# Mutating a nanobody against a Nocardia DUF222 domain-containing protein

Target sequence: MEQARVAAERSLRVALEVLDRRRAVSQLDALADSSTVAAVRTLVRADLVPSRELGAAVLAVVHIVMVDERSAEICARYLRGSRRLALAARIERCGPRGWRLTALRIS

Starting nanobody, numbered sequentially along the chain: EVQLVESGGGLVQPGGSLTLSCAASGFTFSSASFAWYRQAPGKKRELVAFILSGGASDYMDSVKGRFTISRDNAKNSVYLQMNSLRAEDTAVYYCAAMDSRFRPLSWGQGTLVTVSS

All structures and binding outcomes here are computational predictions, with no experimental measurement behind them.

## Round 1: G54A

Carrying G54A, the binder is predicted to attach more firmly. Glycine 54, in the binder's CDR2 loop, makes a backbone hydrogen bond to target E73. Alanine keeps that bond and also rests against target V65 and V67. Its added methyl group probably helps by covering these hydrophobic strand residues. This variant becomes the incumbent, the best design so far and the base for further mutations.

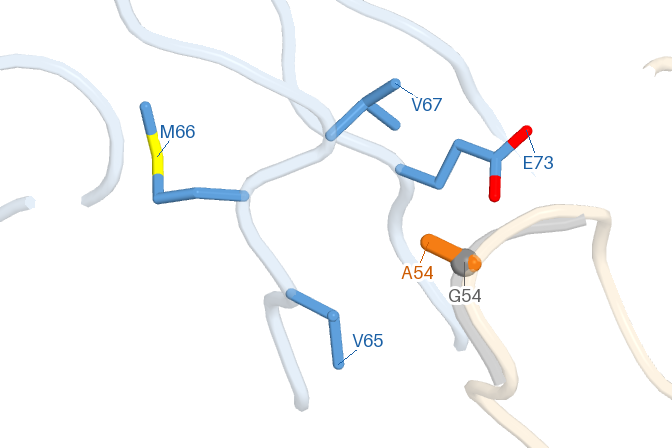
G54A beside target V65, V67 and E73, with the old side chain gray, the new one orange and target residues blue. In every panel, a dashed line is a polar contact in that particular model; only those that persist from model to model count as bonds in the text.

## Round 2: S53H

S53H brings a large predicted loss of affinity. The CDR2 serine holds target E73 through both backbone and side-chain hydrogen bonds. Histidine still bonds to E73 and reaches target V67, but the backbone bond disappears, and binder R101 now lies near the like-charged target R90. The bulkier ring may disturb a close fit around the glutamate. S53 stays.

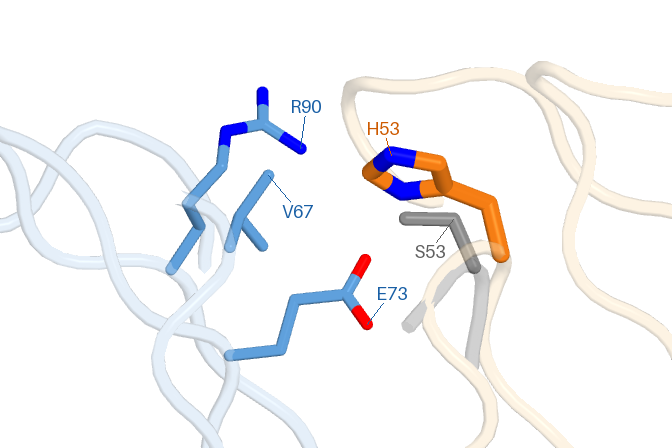
S53H with target V67, E73 and R90.

## Round 3: A54R, A56L and F102V

The A54R, A56L and F102V variant is predicted to be strongly affinity-lowering. In the incumbent, both alanines lie against target V65, while F102 in CDR3 covers target A88, A89, A103, L104 and R105. The variant cannot be placed reliably on the target. Crowding in CDR2 and loss of the aromatic ring are both plausible causes, and none of these mutations is kept.

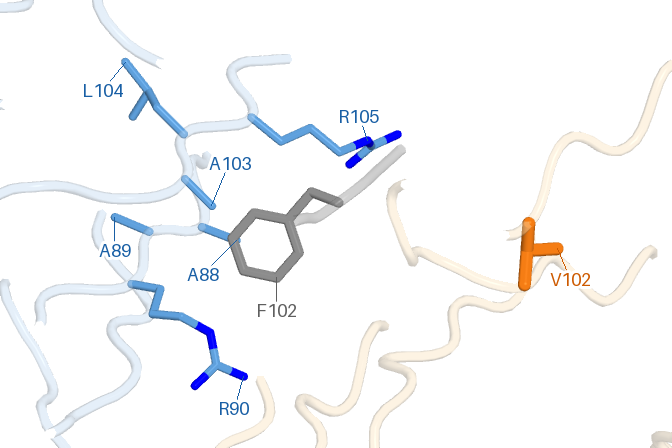
F102V laid onto the earlier design's pose, near target A88, A89, A103, L104 and R105.

## Round 4: A56Y, Y59V and F102I

With A56Y, Y59V and F102I, modelled affinity is severely compromised. The mutations enlarge the residue beside target V65, replace the tyrosine whose backbone bonds to target R77, and again remove the CDR3 ring. No dependable binding arrangement emerges, so the new contacts are unknown and no single mutation can be blamed. The incumbent stands.

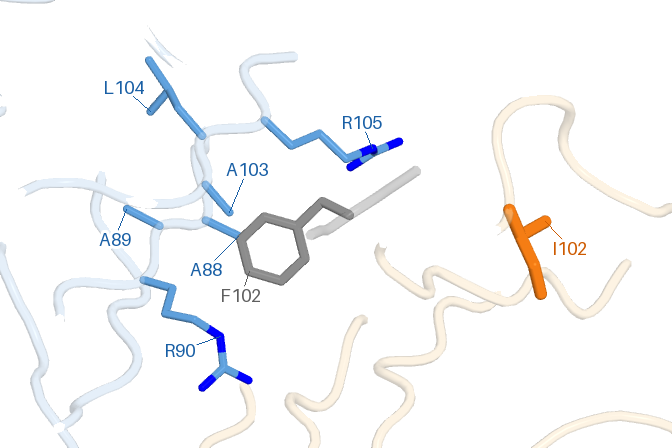
F102I superimposed on the earlier design's pose, near target A88, A89, A103, L104 and R105.

## Round 5: S100M

Judged against the incumbent, S100M confers improved predicted binding. At this CDR3 position, serine and methionine both merely graze target R90 and A103, so the contacts do not explain the gain. M100 is carried forward alongside A54.

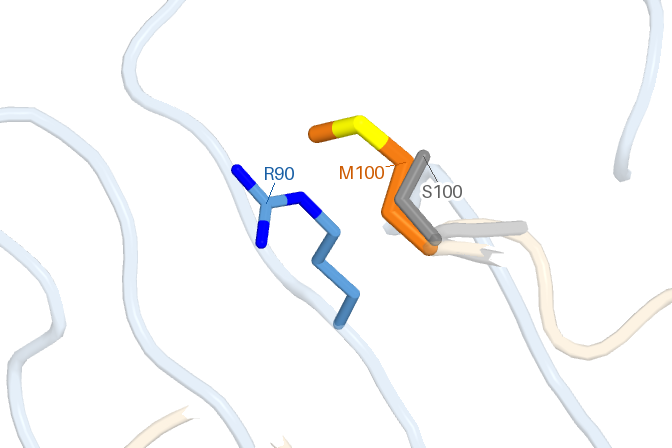
S100M beside target R90.

## Round 6: M98Y

With M98Y, the binder is expected to hold on about as firmly as before. The CDR3 methionine leans on target R105, whereas tyrosine hardly reaches it, which suggests that this contact contributes little. The incumbent keeps M98.

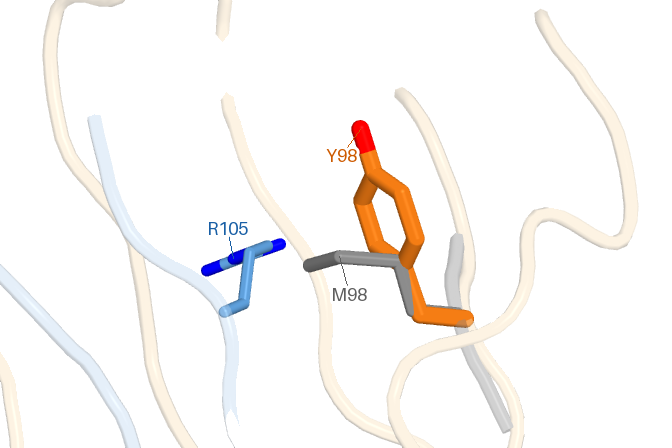
M98Y beside target R105.

## Round 7: S33L, L52F and A56I

Combining S33L, L52F and A56I gives a large predicted affinity loss. Binder S33, in CDR1, has no stable contact, but L52 sits against target E73, C75 and A88, and binder A56 meets target V65. All three side chains grow, and the complex can no longer be modelled with confidence. Overfilling the interface is a reasonable guess. The set is discarded.

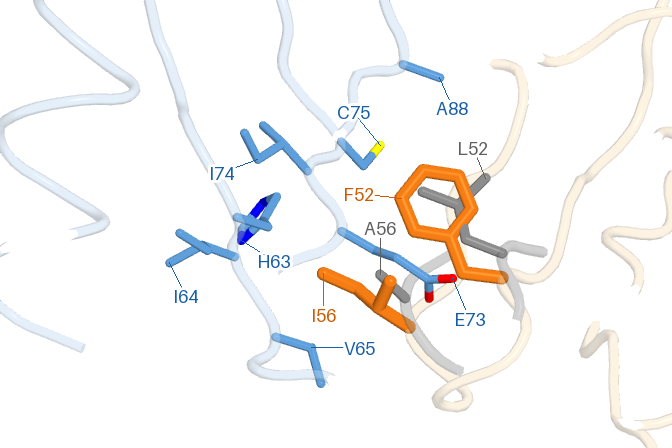
L52F and A56I with target H63, V65, E73, C75 and A88.

## Round 8: S57T

S57T is computed to be affinity-lowering. Either residue at this CDR2 position only brushes target C75, and binder F50 even gains a contact with target A88. The contacts leave the loss unexplained, and S57 stays.

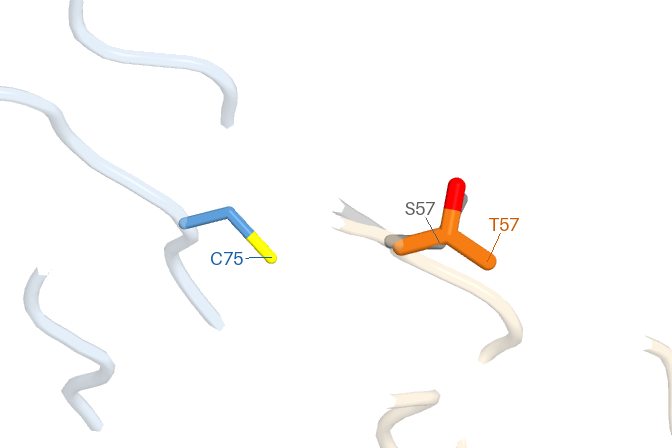
S57T beside target C75.

## Round 9: S33F

For S33F, predicted affinity is badly compromised. Phenylalanine reaches target E73, where serine has no lasting contact. Meanwhile, binder L52 leaves target A88, and binder F102 loses its backbone hydrogen bond to target R105. In this setting, the ring may gain its contact by unsettling the other loops. The incumbent is unchanged.

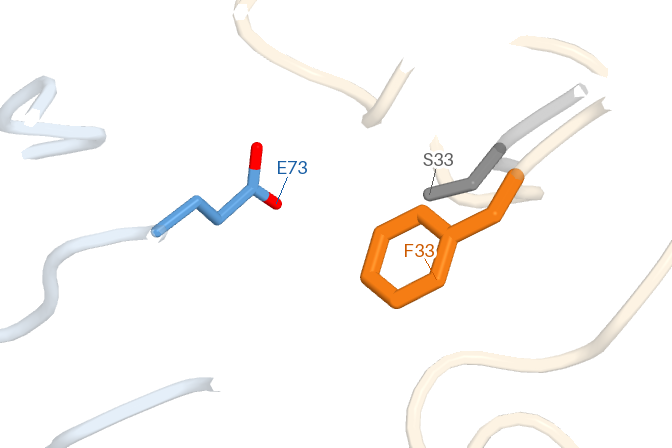
S33F beside target E73.

## Round 10: D58E, M98A and F102R

Relative to the incumbent, D58E, M98A and F102R confer greatly diminished predicted binding. They lengthen the acid that forms a salt bridge with target R77, trim a side chain touching target R105, and replace the CDR3 phenylalanine with a positive charge. Arginine seems ill suited to a largely nonpolar patch flanked by target R90 and R105, but there is no trustworthy model of the complex to separate the effects. None is retained.

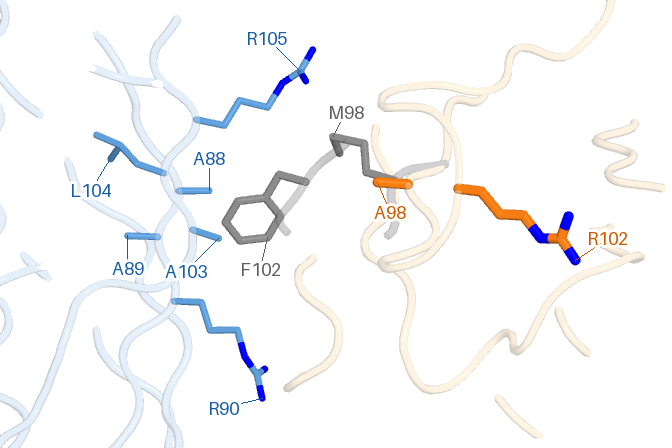
F102R and M98A laid onto the earlier design's pose, near target A88, A89, R90, A103, L104 and R105.

## Round 11: M100L

Carrying M100L, the binder is predicted to attach with roughly equal firmness. Leucine, like methionine, only skims target R90 and A103, so these hydrophobic side chains appear interchangeable here. M100 remains.

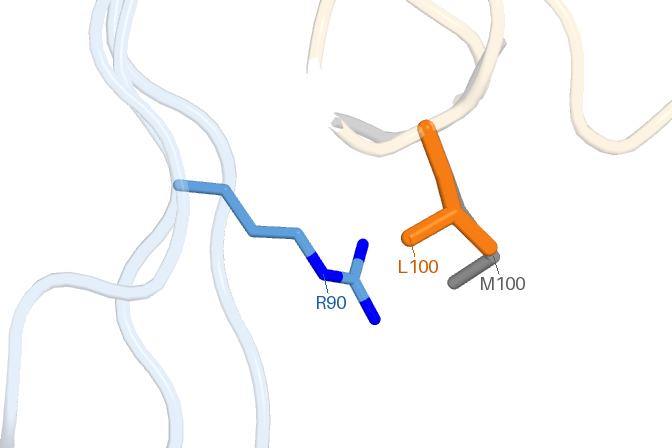
M100L beside target R90.

## Round 12: S33F, A56P and M100R

Together, S33F, A56P and M100R yield a predicted affinity gain. Binder F33 meets target E73, and proline extends position 56's contact from target V65 to E73 and C75. Binder R100 lies against target R90, despite their shared positive charge.

The rest of the interface adjusts. Binder Y37 gains a hydrogen bond to target R105, which loses its contact with binder M98 and its backbone bond from F102. Binder F50 reaches target A88, and binder K64 approaches the like-charged target R77.

Since S33F alone is strongly unfavorable, its companions presumably either accommodate it or outweigh its cost. All three mutations enter the incumbent.

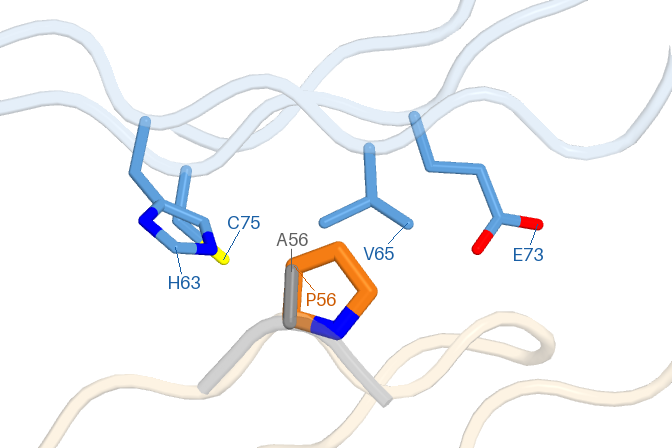
A56P with target H63, V65, E73 and C75.

## Round 13: P56R

P56R is modelled as strongly affinity-lowering. Arginine hydrogen-bonds to target H63 and still touches C75, but gives up proline's contacts with V65 and E73. Binder A54 also parts from target V67. The new polar bond apparently cannot replace a compact fit against these strands, and P56 stays.

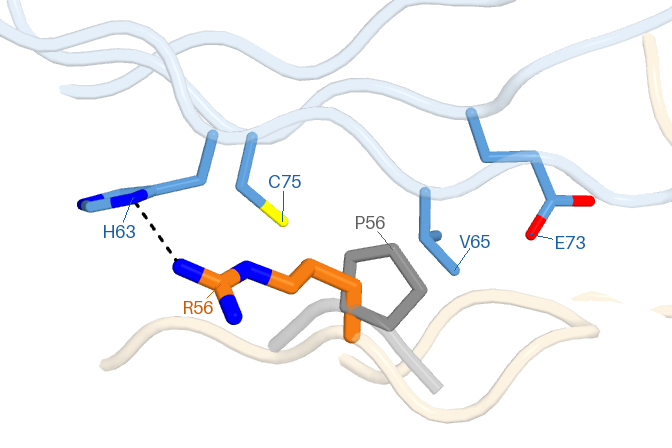
P56R with target H63, V65, E73 and C75.

## Round 14: F33N, P56G and R101S

With F33N, P56G and R101S, expected affinity is severely compromised. Asparagine scarcely reaches target E73, and glycine keeps only a faint contact with target C75. Replacing binder R101 removes a salt bridge to target D33 and hydrogen bonds to target S35 and the T102 backbone. Binder M98 regains target R105, but binder A54 loses target V67. Any of these losses could contribute, and the incumbent stands.

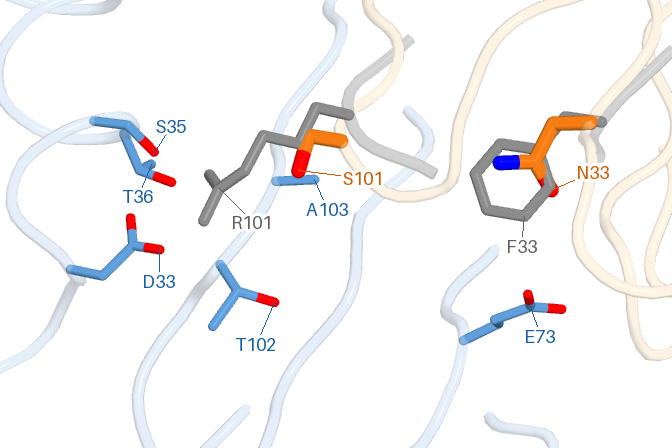
R101S and F33N with target D33, S35, E73, T102 and A103.

## Round 15: F33R, P56V and F102M

Against the incumbent, F33R, P56V and F102M confer much weaker predicted binding. Arginine forms a salt bridge with target E73 but sits near the positive target R90. Valine touches target H63, V65 and C75, while methionine misses target A103 and L104, which phenylalanine covers.

Binder L52 and D61 pick up contacts with target I74 and R84, respectively. However, binder A54 loses target V67 and its backbone bond to E73, and binder R101 loses its bond to target S35. The new contacts seem unable to offset these losses, and the set is dropped.

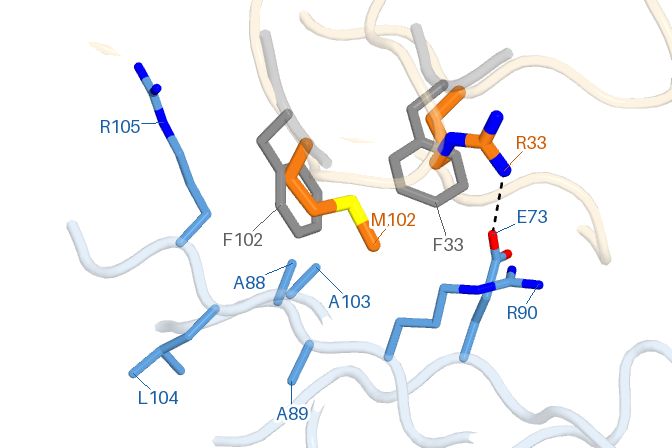
F102M and F33R with target E73, A88, A89, R90, A103, L104 and R105.

## Round 16: L52F

Carrying L52F, the binder is expected to attach far less firmly. Leucine fits against target E73, C75 and A88, whereas the phenylalanine variant finds no convincing placement. The rigid ring is probably too large for this space, which could also contribute to the result of round 7. L52 stays.

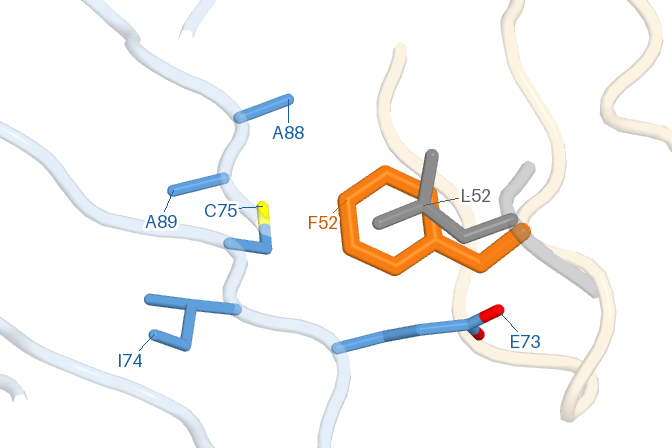
L52F with target E73, I74, C75, A88 and A89.

## Round 17: R100L

R100L produces a large predicted affinity loss. Arginine lies along target R90, while leucine only grazes target E73, R90 and A103. Binder A54 again loses target V67.

Arginines can stack despite their like charges, which may be what helps here. Because leucine matches methionine in round 11, this result also suggests that R100 matters to the gain in round 12. R100 is kept.

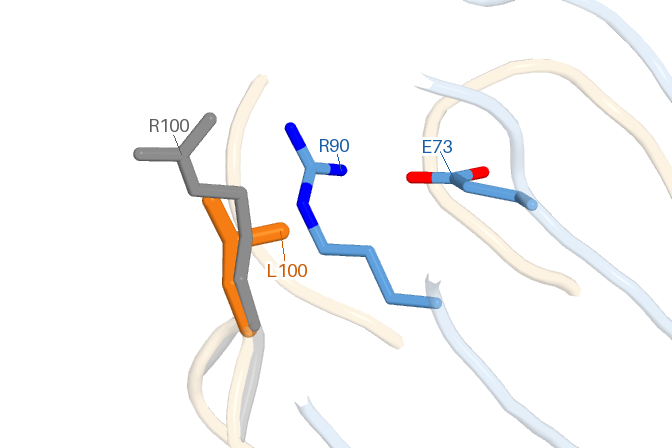
R100L with target E73 and R90.

## Round 18: F50Y, S53Y and S57R

The F50Y, S53Y and S57R variant is predicted to be affinity-lowering. Binder Y50 keeps the contacts with target C75 and A88 and adds a hydrogen bond to the target L87 backbone. Binder Y53 reaches target V67 and retains the backbone bond to E73, but lacks serine's side-chain bond. Position 57 still hardly meets target C75. The missing serine bond may matter, although no mutation is isolated. The incumbent stands.

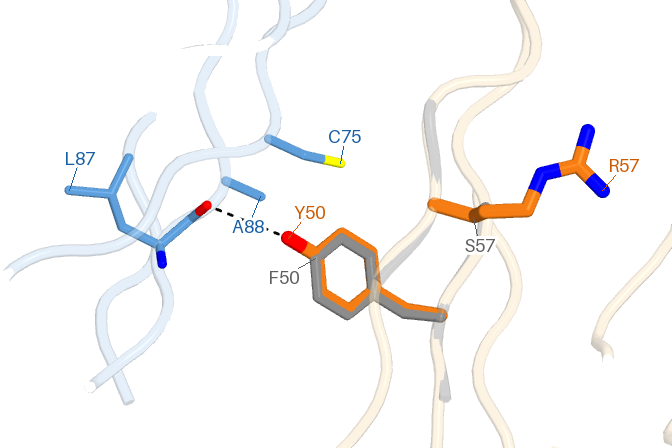
F50Y and S57R with target C75, L87 and A88.

## The resulting design: S33F, G54A, A56P and S100R

The best design overall comes from round 12 and is predicted to bind far better than the starting nanobody, with a confidently modelled interface.

Final sequence: EVQLVESGGGLVQPGGSLTLSCAASGFTFSSAFFAWYRQAPGKKRELVAFILSAGPSDYMDSVKGRFTISRDNAKNSVYLQMNSLRAEDTAVYYCAAMDRRFRPLSWGQGTLVTVSS

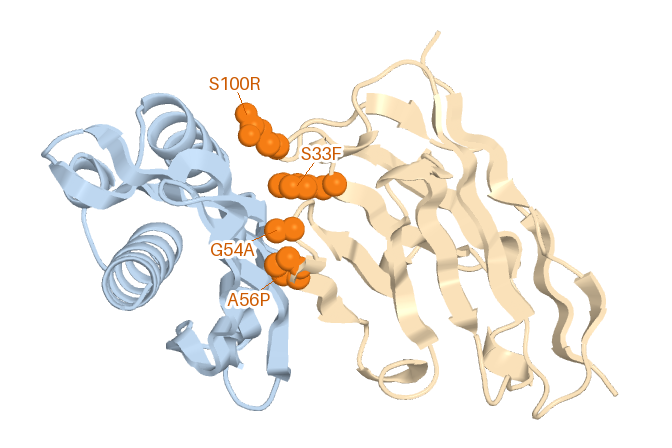
The whole final complex, with the target pale blue, the binder pale orange and side chains that differ from the start as orange spheres.

## What this target wants from a binder

Along the target strands bearing V65, V67, E73 and C75, the predictions favor a close-fitting CDR2. That means leucine at 52, serine at 53 for hydrogen bonding to target E73, and compact nonpolar residues at 54 and 56. Alanine 54 helps on its own, while proline 56 arrives as part of a combination. The favored design also keeps F50 against target C75 and A88, and holds target R77 through binder D58, D61 and the Y59 backbone.

In CDR3, the predictions favor R100 against target R90, R101 reaching target D33 and S35, and an aromatic F102 over the patch around target A88 and L104. Support for the last two is less direct, since they are only replaced alongside other mutations. Binder position 98 appears more tolerant.

The predictions argue against phenylalanine at binder position 52, histidine at 53, arginine at 56 and even the modest change to threonine at 57. They favor F33 only in the company of P56 and R100, and they generally favor preserving the existing fit over adding a contact that disturbs it.